# Side-chain preferences at a modelled antibody interface with a Clostridium DUF7669 protein

The target was a DUF7669 domain-containing protein from Clostridium.

Target sequence: MSKEYNCRIEVREAAIAVITEKGENSFTPTEIIDYLRNKGTIYSESTIRTHIISRCCKNAPANHGSRYEDFERTDTGSYKVLGI

Starting antibody Fv, numbered sequentially along its heavy (H:) and light (L:) chains: VH: EVHLVESGGALVKPGGSLKLSCAASGFTFSKKVMSWVRQTPDKRLEWVATIMYTGSSSYYPDSVKGQFTISRDNAKNTLYLQMSSLKSEDTAMYYCSISEDFAMAYWGQGTSVTVSS VL: DVLMTQTPLSLPVSLGDQASISCKSSQSVVKILGLTLLEWYLQKPGQSPKLLVYKVSNRFSGVPDRFSGSGSGTDFTLKISRVEAEDLGTYYCFQANLGTRAFGGGTKLEIK

The predicted pose of the binder on its target:
Amino acid sequence: MSKEYNCRIEVREAAIAVITEKGENSFTPTEIIDYLRNKGTIYSESTIRTHIISRCCKNAPANHGSRYEDFERTDTGSYKVLGI
Amino acid sequence: EVHLVESGGALVKPGGSLKLSCAASGFTFSKKVMSWVRQTPDKRLEWVATIMYTGSSSYYPDSVKGQFTISRDNAKNTLYLQMSSLKSEDTAMYYCSISEDFAMAYWGQGTSVTVSS
Amino acid sequence: DVLMTQTPLSLPVSLGDQASISCKSSQSVVKILGLTLLEWYLQKPGQSPKLLVYKVSNRFSGVPDRFSGSGSGTDFTLKISRVEAEDLGTYYCFQANLGTRAFGGGTKLEIK
């Protein structure tokens, strides 16, 4: 698995864990970063944010190069997990 | 051995405030998601707060949002619940708990809060 | 709001009997990757609740295999194959799926 694909997996698993503890399908990049740092992630805060905001976001802004449809932006700074 | 000990329960008047504590030992405190759950006199259980590892994120049901604040001090291995504007329906035994695999795997013995005129 | 309804409210048994407790959700819950976060807790008299079963059917550490959980959708069941004195108390279901973070009202398992 590529380093980039493994970050996608960690971010998706973290988002699922956060919304589960929250009881609501809504998360912020900060919540994901806090979770992943506690789990000893090798990925930087910047890499994690880029995955959430762009690479893994279905409705990322134009020219962001979305590759995956794991998340959808619901409001400024807020996202939900898709396909659950 | 996991130990959780709640304290700070008291008799308070309506509109009052109270801060509960949960002292923890026997595990790495900063690595655990923690919650407060209350049991009312009719024996019903209600989840009331959850706090993530660093304390930067916390979550509440609508019934207590804006009224209760969960916090933690990872240096002291202590969980807190600040309660304000207390009402008679807040009368309950308050338990702290540790989440494992999203379940409340370990519970303290509880501290009693009574809100009465 | 999601209501978790347990039946029966009280379940009188003789030691050695089989017991069955039902938990029903008022709404279908959003699964998380096909995962149903349905739990069972036992509260013995004078004690705090203890986790018995999580994710519908997984027994927590130290829980005897006479306890088994099952179910899906809105309907869940806890079974005790042979009731022992240490099993007496109040059983609560809890659902932690999105929008359904709630306990059932409890079922008291007691001697006839």

All structures and outcomes described here were computed by a structure prediction model, and binding was never measured.

## The contacts around Gly23, Asp34 and Ala17

The first design carried L:L98Q in CDR-L3, where the leucine had packed against Ile19, Gly23, Glu24 and Asn25 (residues without a prefix are the target's). By the model, it was less likely to bind than the starting antibody, which remained the reference, or best design so far. The glutamine only grazed Gly23, suggesting that a polar amide was a poor substitute for a branched hydrocarbon on this patch.

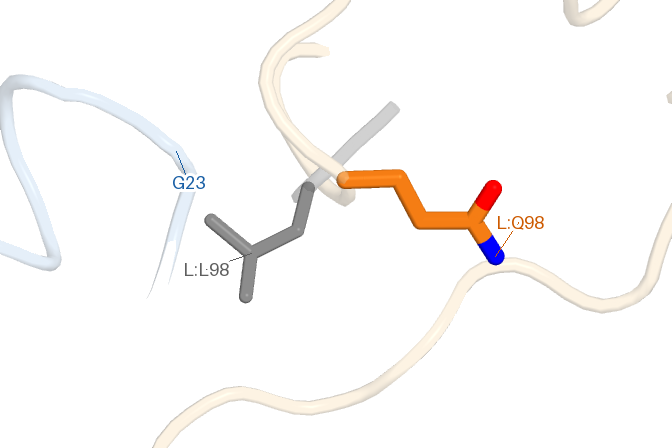
L:L98Q near Gly23, with the old binder laid onto the new pose, the old side chain in gray, the new one in orange and target residues in blue. Each close-up shows one of several predicted models, with close polar atoms joined by dashes; the description keeps to bonds found in a majority of the models.

In CDR-H2, H:T54K replaced a threonine that had packed on Asp34 and hydrogen-bonded to it. The predicted likelihood of binding fell. The lysine still lay against Asp34 but formed neither a hydrogen bond nor a salt bridge, and H:Ser30 and H:Lys31 lost their hydrogen bonds to Asn38. Despite its complementary charge, it was probably too long for a site so close to the aspartate.

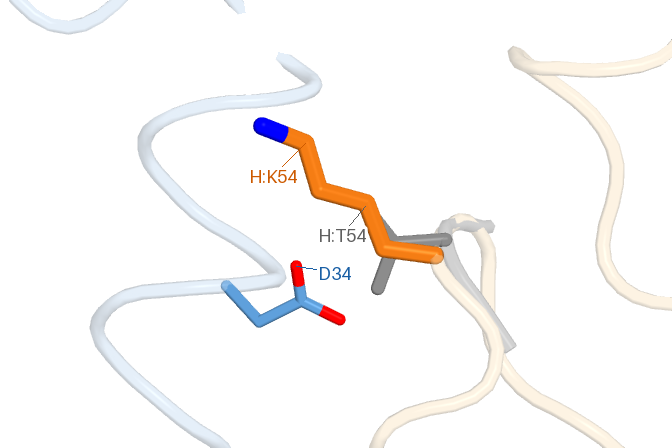
H:T54K beside Asp34.

L:L98Y put an aromatic ring in place of the leucine that spanned Ile19 and Gly23 to Asn25. This design was less likely to bind in the model. The tyrosine kept Ile19 and Asn25 and reached Ile84, but gave up Gly23 and Glu24. Like glutamine, it seemed to follow the target's loop less closely than leucine did.

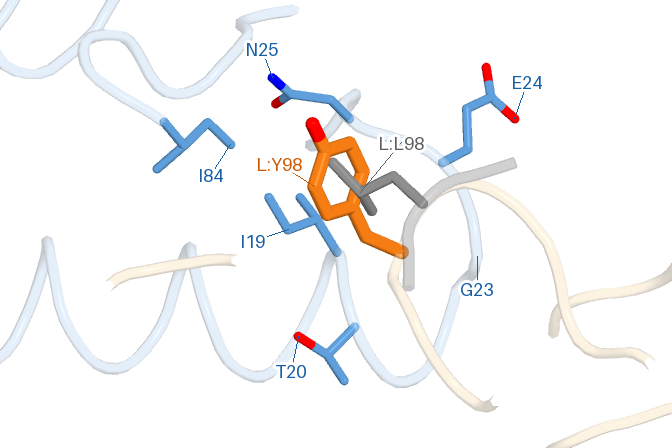
L:L98Y with Ile19, Thr20, Gly23, Glu24, Asn25 and Ile84.

The CDR-H3 edit H:F102E removed a ring that had rested on Ala17, Thr20 and Glu21. The model judged binding far less likely and could not place the antibody with confidence. No new contacts could therefore be assigned, although losing a nonpolar surface while bringing a negative charge toward Glu21 was a plausible cause.

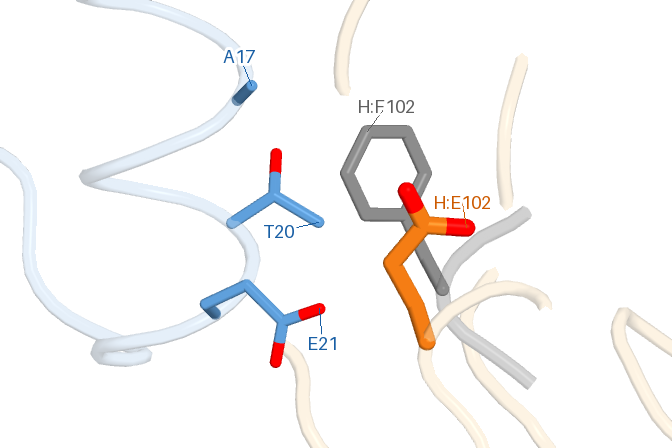
H:F102E with Ala17, Thr20 and Glu21.

H:S56R lengthened a CDR-H2 serine that had only brushed Asp34. The design was about as likely to bind as the reference, by the model, and the edit was not kept. The arginine packed on Asp34 and formed a salt bridge with it. Possibly the pairing only repaid the cost of restraining and partly desolvating a flexible, charged side chain.

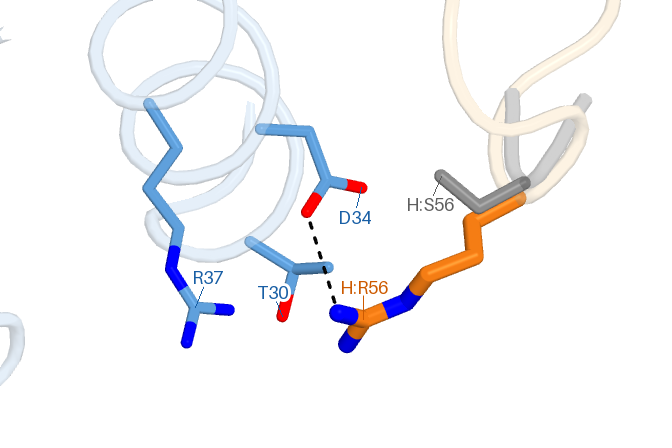
H:S56R with Thr30, Asp34 and Arg37.

## The CDR3 loops and Glu21

L:R101K exchanged one basic residue for another in CDR-L3, where the arginine had hydrogen-bonded to the Thr20 backbone and packed on Gly23. The model found this design more likely to bind, and it became the reference. The lysine turned to Glu21, packing against it, bonding to its backbone and forming a salt bridge. Its compact ammonium group apparently suited that glutamate better than the broad guanidinium had.

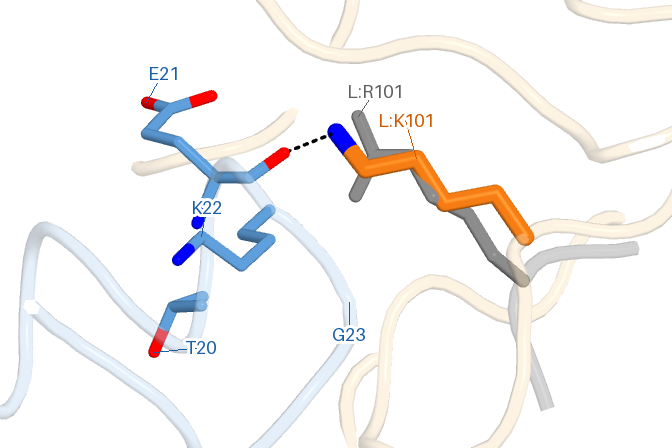
L:R101K with Thr20, Glu21, Lys22 and Gly23.

On that background, H:S99K replaced a CDR-H3 serine in marginal contact with Glu21. Binding became more likely by the model, so this edit was also carried forward. H:Lys99 took over the salt bridge to Glu21, while L:Lys101 gave up that bridge and its packing there and added a hydrogen bond to the Thr20 backbone. The gain probably came from this division of labour, with one lysine pairing with the charge and the other holding the main chain.

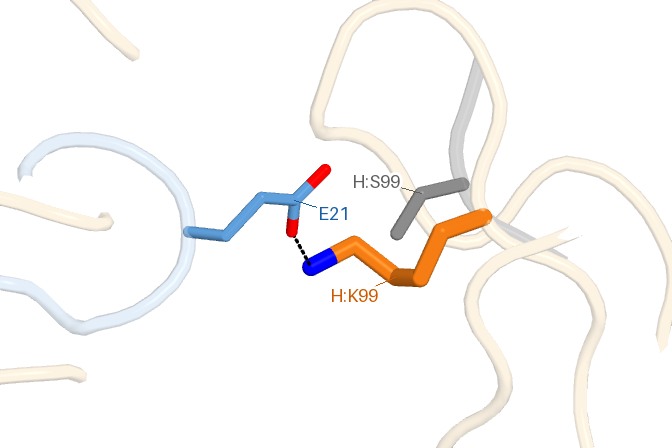
H:S99K beside Glu21.

L:A96K introduced a further lysine, at a CDR-L3 position with no consistent target contact. The resulting design was predicted to be less likely to bind. The lysine found no steady partner either, and the pose shifted. H:Phe102 gained Glu13 and Ile16, and L:Val30 met Ile84, but H:Tyr59 left Glu31 and H:Ser30 lost its bond to Asn38. The larger residue may have acted indirectly, by disturbing the antibody's own loops.

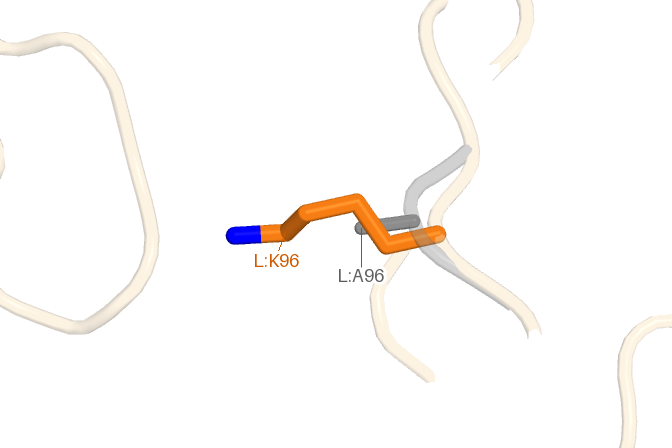
L:A96K, with the old binder laid onto the new pose and no target residue near enough to draw.

## The Asp34 flank and the nonpolar contacts

H:T54S removed a methyl group from the threonine that packed on and hydrogen-bonded to Asp34. According to the model, the design was more likely to bind, and it replaced the reference. The serine retained a hydrogen bond to Asp34 and added another through its own backbone. Read alongside H:T54K, this suggested that a small hydroxyl residue let the loop approach the aspartate most closely.

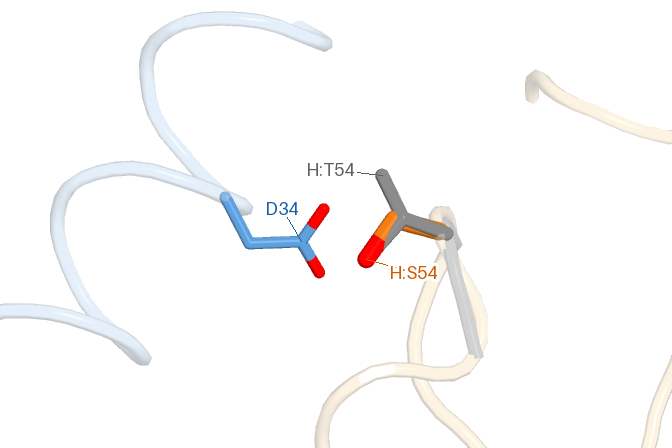
H:T54S beside Asp34.

In CDR-L1, L:V30L enlarged a valine that had no steady contact with the target. The modelled chance of binding dropped sharply. The leucine packed on Ile84, and contacts appeared between L:Leu33 and Val81, H:Phe102 and Ile16, and H:Thr50 and Glu21. However, both hydrogen bonds to Asn38 vanished, as did the backbone bond from H:Ser54 to Asp34. The added bulk may have tipped the antibody away from its heavy-chain anchors.

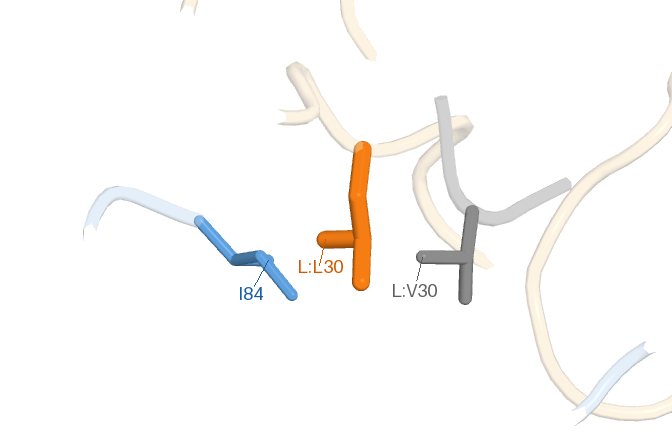
L:V30L beside Ile84.

H:F102K placed a positive charge where the phenylalanine had covered Ala17, Thr20 and Glu21. This made binding less likely in the model's estimate. The lysine packed only on Thr20 and made no salt bridge to Glu21. Since both charges had now fared worse here, the position appeared to depend on the broad nonpolar face of the ring.

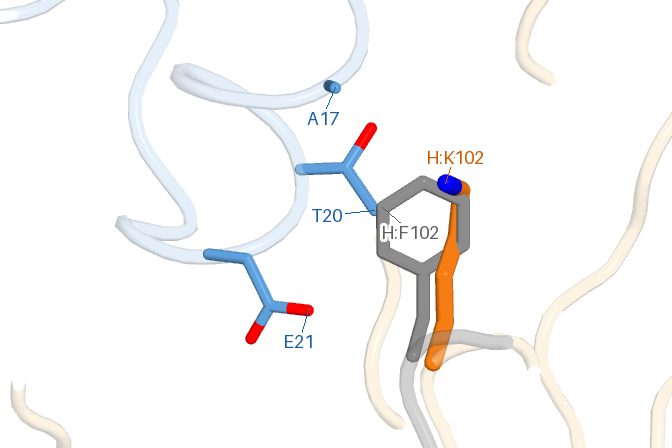
H:F102K with Ala17, Thr20 and Glu21.

H:M52Q substituted an amide for the CDR-H2 methionine that lay against Glu21. By the model, this design was far less likely to bind. The glutamine scarcely reached Glu21, H:Ser54 lost both bonds to Asp34, and H:Ser30 lost its bond to Asn38. New light-chain packing on Ile84 and Asn25 did not compensate. Methionine's nonpolar chain had probably helped to seat the whole CDR-H2 loop.

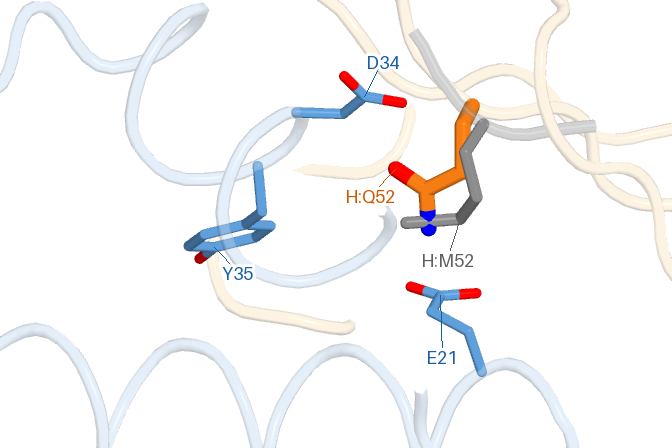
H:M52Q with Glu21, Asp34 and Tyr35.

## The contacts at Ile16, Glu21 and Tyr35

L:L33N made a polar residue of the CDR-L1 leucine that packed on Ile16. The predicted likelihood of binding hardly moved, and the reference stood. The asparagine stayed against Ile16 and added a hydrogen bond to Arg12, which perhaps offset its less hydrophobic character.

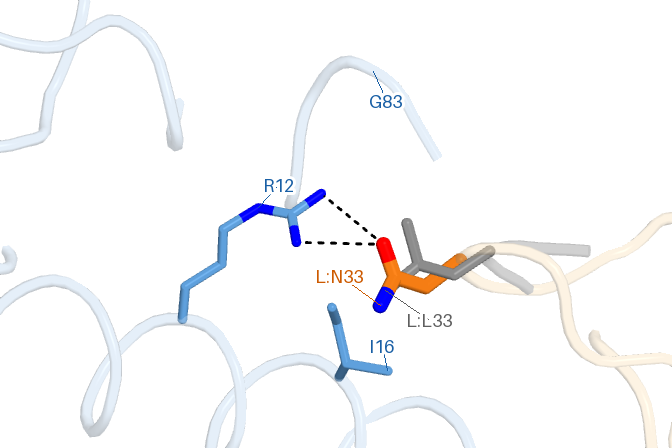
L:L33N with Arg12, Ile16 and Gly83.

H:T50D introduced an acid in CDR-H2, where the threonine had made only glancing contact with Glu21. The model rated binding about equally likely, and the edit was left aside. The aspartate sat close to the like-charged Glu21, H:Val33 gained packing on that glutamate, and L:Lys101 lost its bond to Thr20. These contacts did not explain why the charge was tolerated.

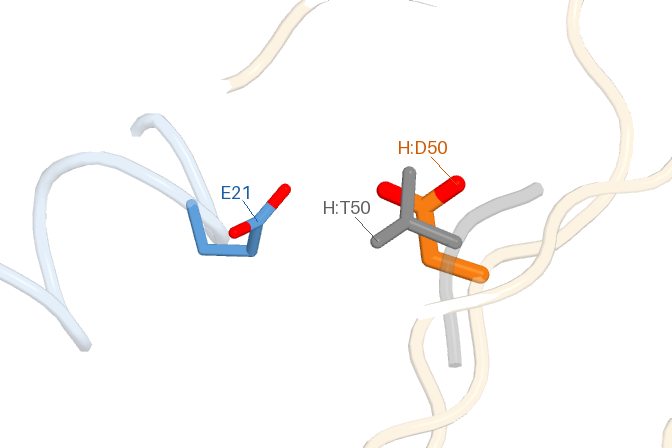
H:T50D beside Glu21.

H:Y53R replaced the CDR-H2 tyrosine that packed on Tyr35 and Asn38. Binding was about as likely as before in the model, so the reference was retained. The arginine kept both contacts, reached Lys39 and hydrogen-bonded to the Tyr35 backbone. H:Thr50 also bonded to and packed on Glu21, and H:Met52 reached Val18. Against this, both hydrogen bonds to Asn38 and the H:Ser54 backbone bond were lost, so gains and losses seemingly cancelled.

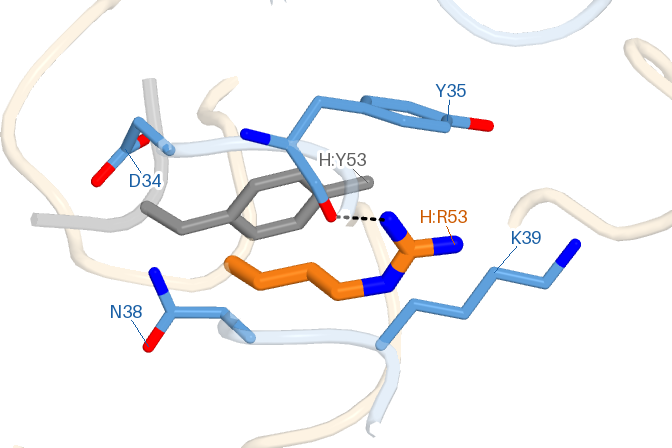
H:Y53R with Asp34, Tyr35, Asn38 and Lys39.

## What the target asked of a binder

The best design combined L:R101K, H:S99K and H:T54S. It had a confidently predicted interface and, by the model, was far more likely to bind than the starting antibody.

Final sequences: VH: EVHLVESGGALVKPGGSLKLSCAASGFTFSKKVMSWVRQTPDKRLEWVATIMYSGSSSYYPDSVKGQFTISRDNAKNTLYLQMSSLKSEDTAMYYCSIKEDFAMAYWGQGTSVTVSS VL: DVLMTQTPLSLPVSLGDQASISCKSSQSVVKILGLTLLEWYLQKPGQSPKLLVYKVSNRFSGVPDRFSGSGSGTDFTLKISRVEAEDLGTYYCFQANLGTKAFGGGTKLEIK

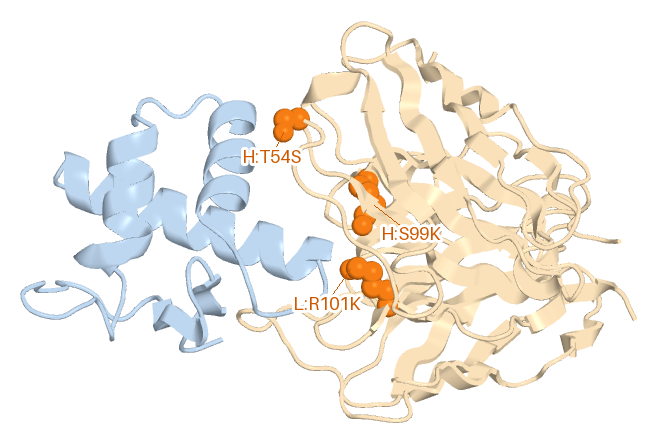
The whole final complex, with the target in pale blue, the binder in pale orange and the side chains that differ from the start as orange spheres.

The predictions favored an interface centred on Thr20 and Glu21, with H:Lys99 pairing with the glutamate and L:Lys101 bonding to the backbone of both residues. Around this centre they favored nonpolar packing: phenylalanine at H:102, methionine at H:52, and leucine at L:98 against Ile19 and the Gly23 loop. Asp34 was best met by a small serine at H:54. Supporting contacts, not edited directly, came from H:Ser30 and H:Lys31 at Asn38, H:Tyr59 at Glu31, L:Gly99 at Gly23, and L:Ile32 and L:Leu37 at Thr20.

Positions H:50, H:53, H:56 and L:33 each tolerated the one substitution tried, without predicted benefit. The model disfavored charge at H:102, glutamine at H:52, glutamine or tyrosine at L:98, and larger residues at H:54, L:30 and L:96. New contacts with Ile84 appeared only in designs predicted to be less likely to bind, usually alongside lost heavy-chain hydrogen bonds, so the predictions favored preserving the fit around Glu21 and Asp34 over enlarging the footprint.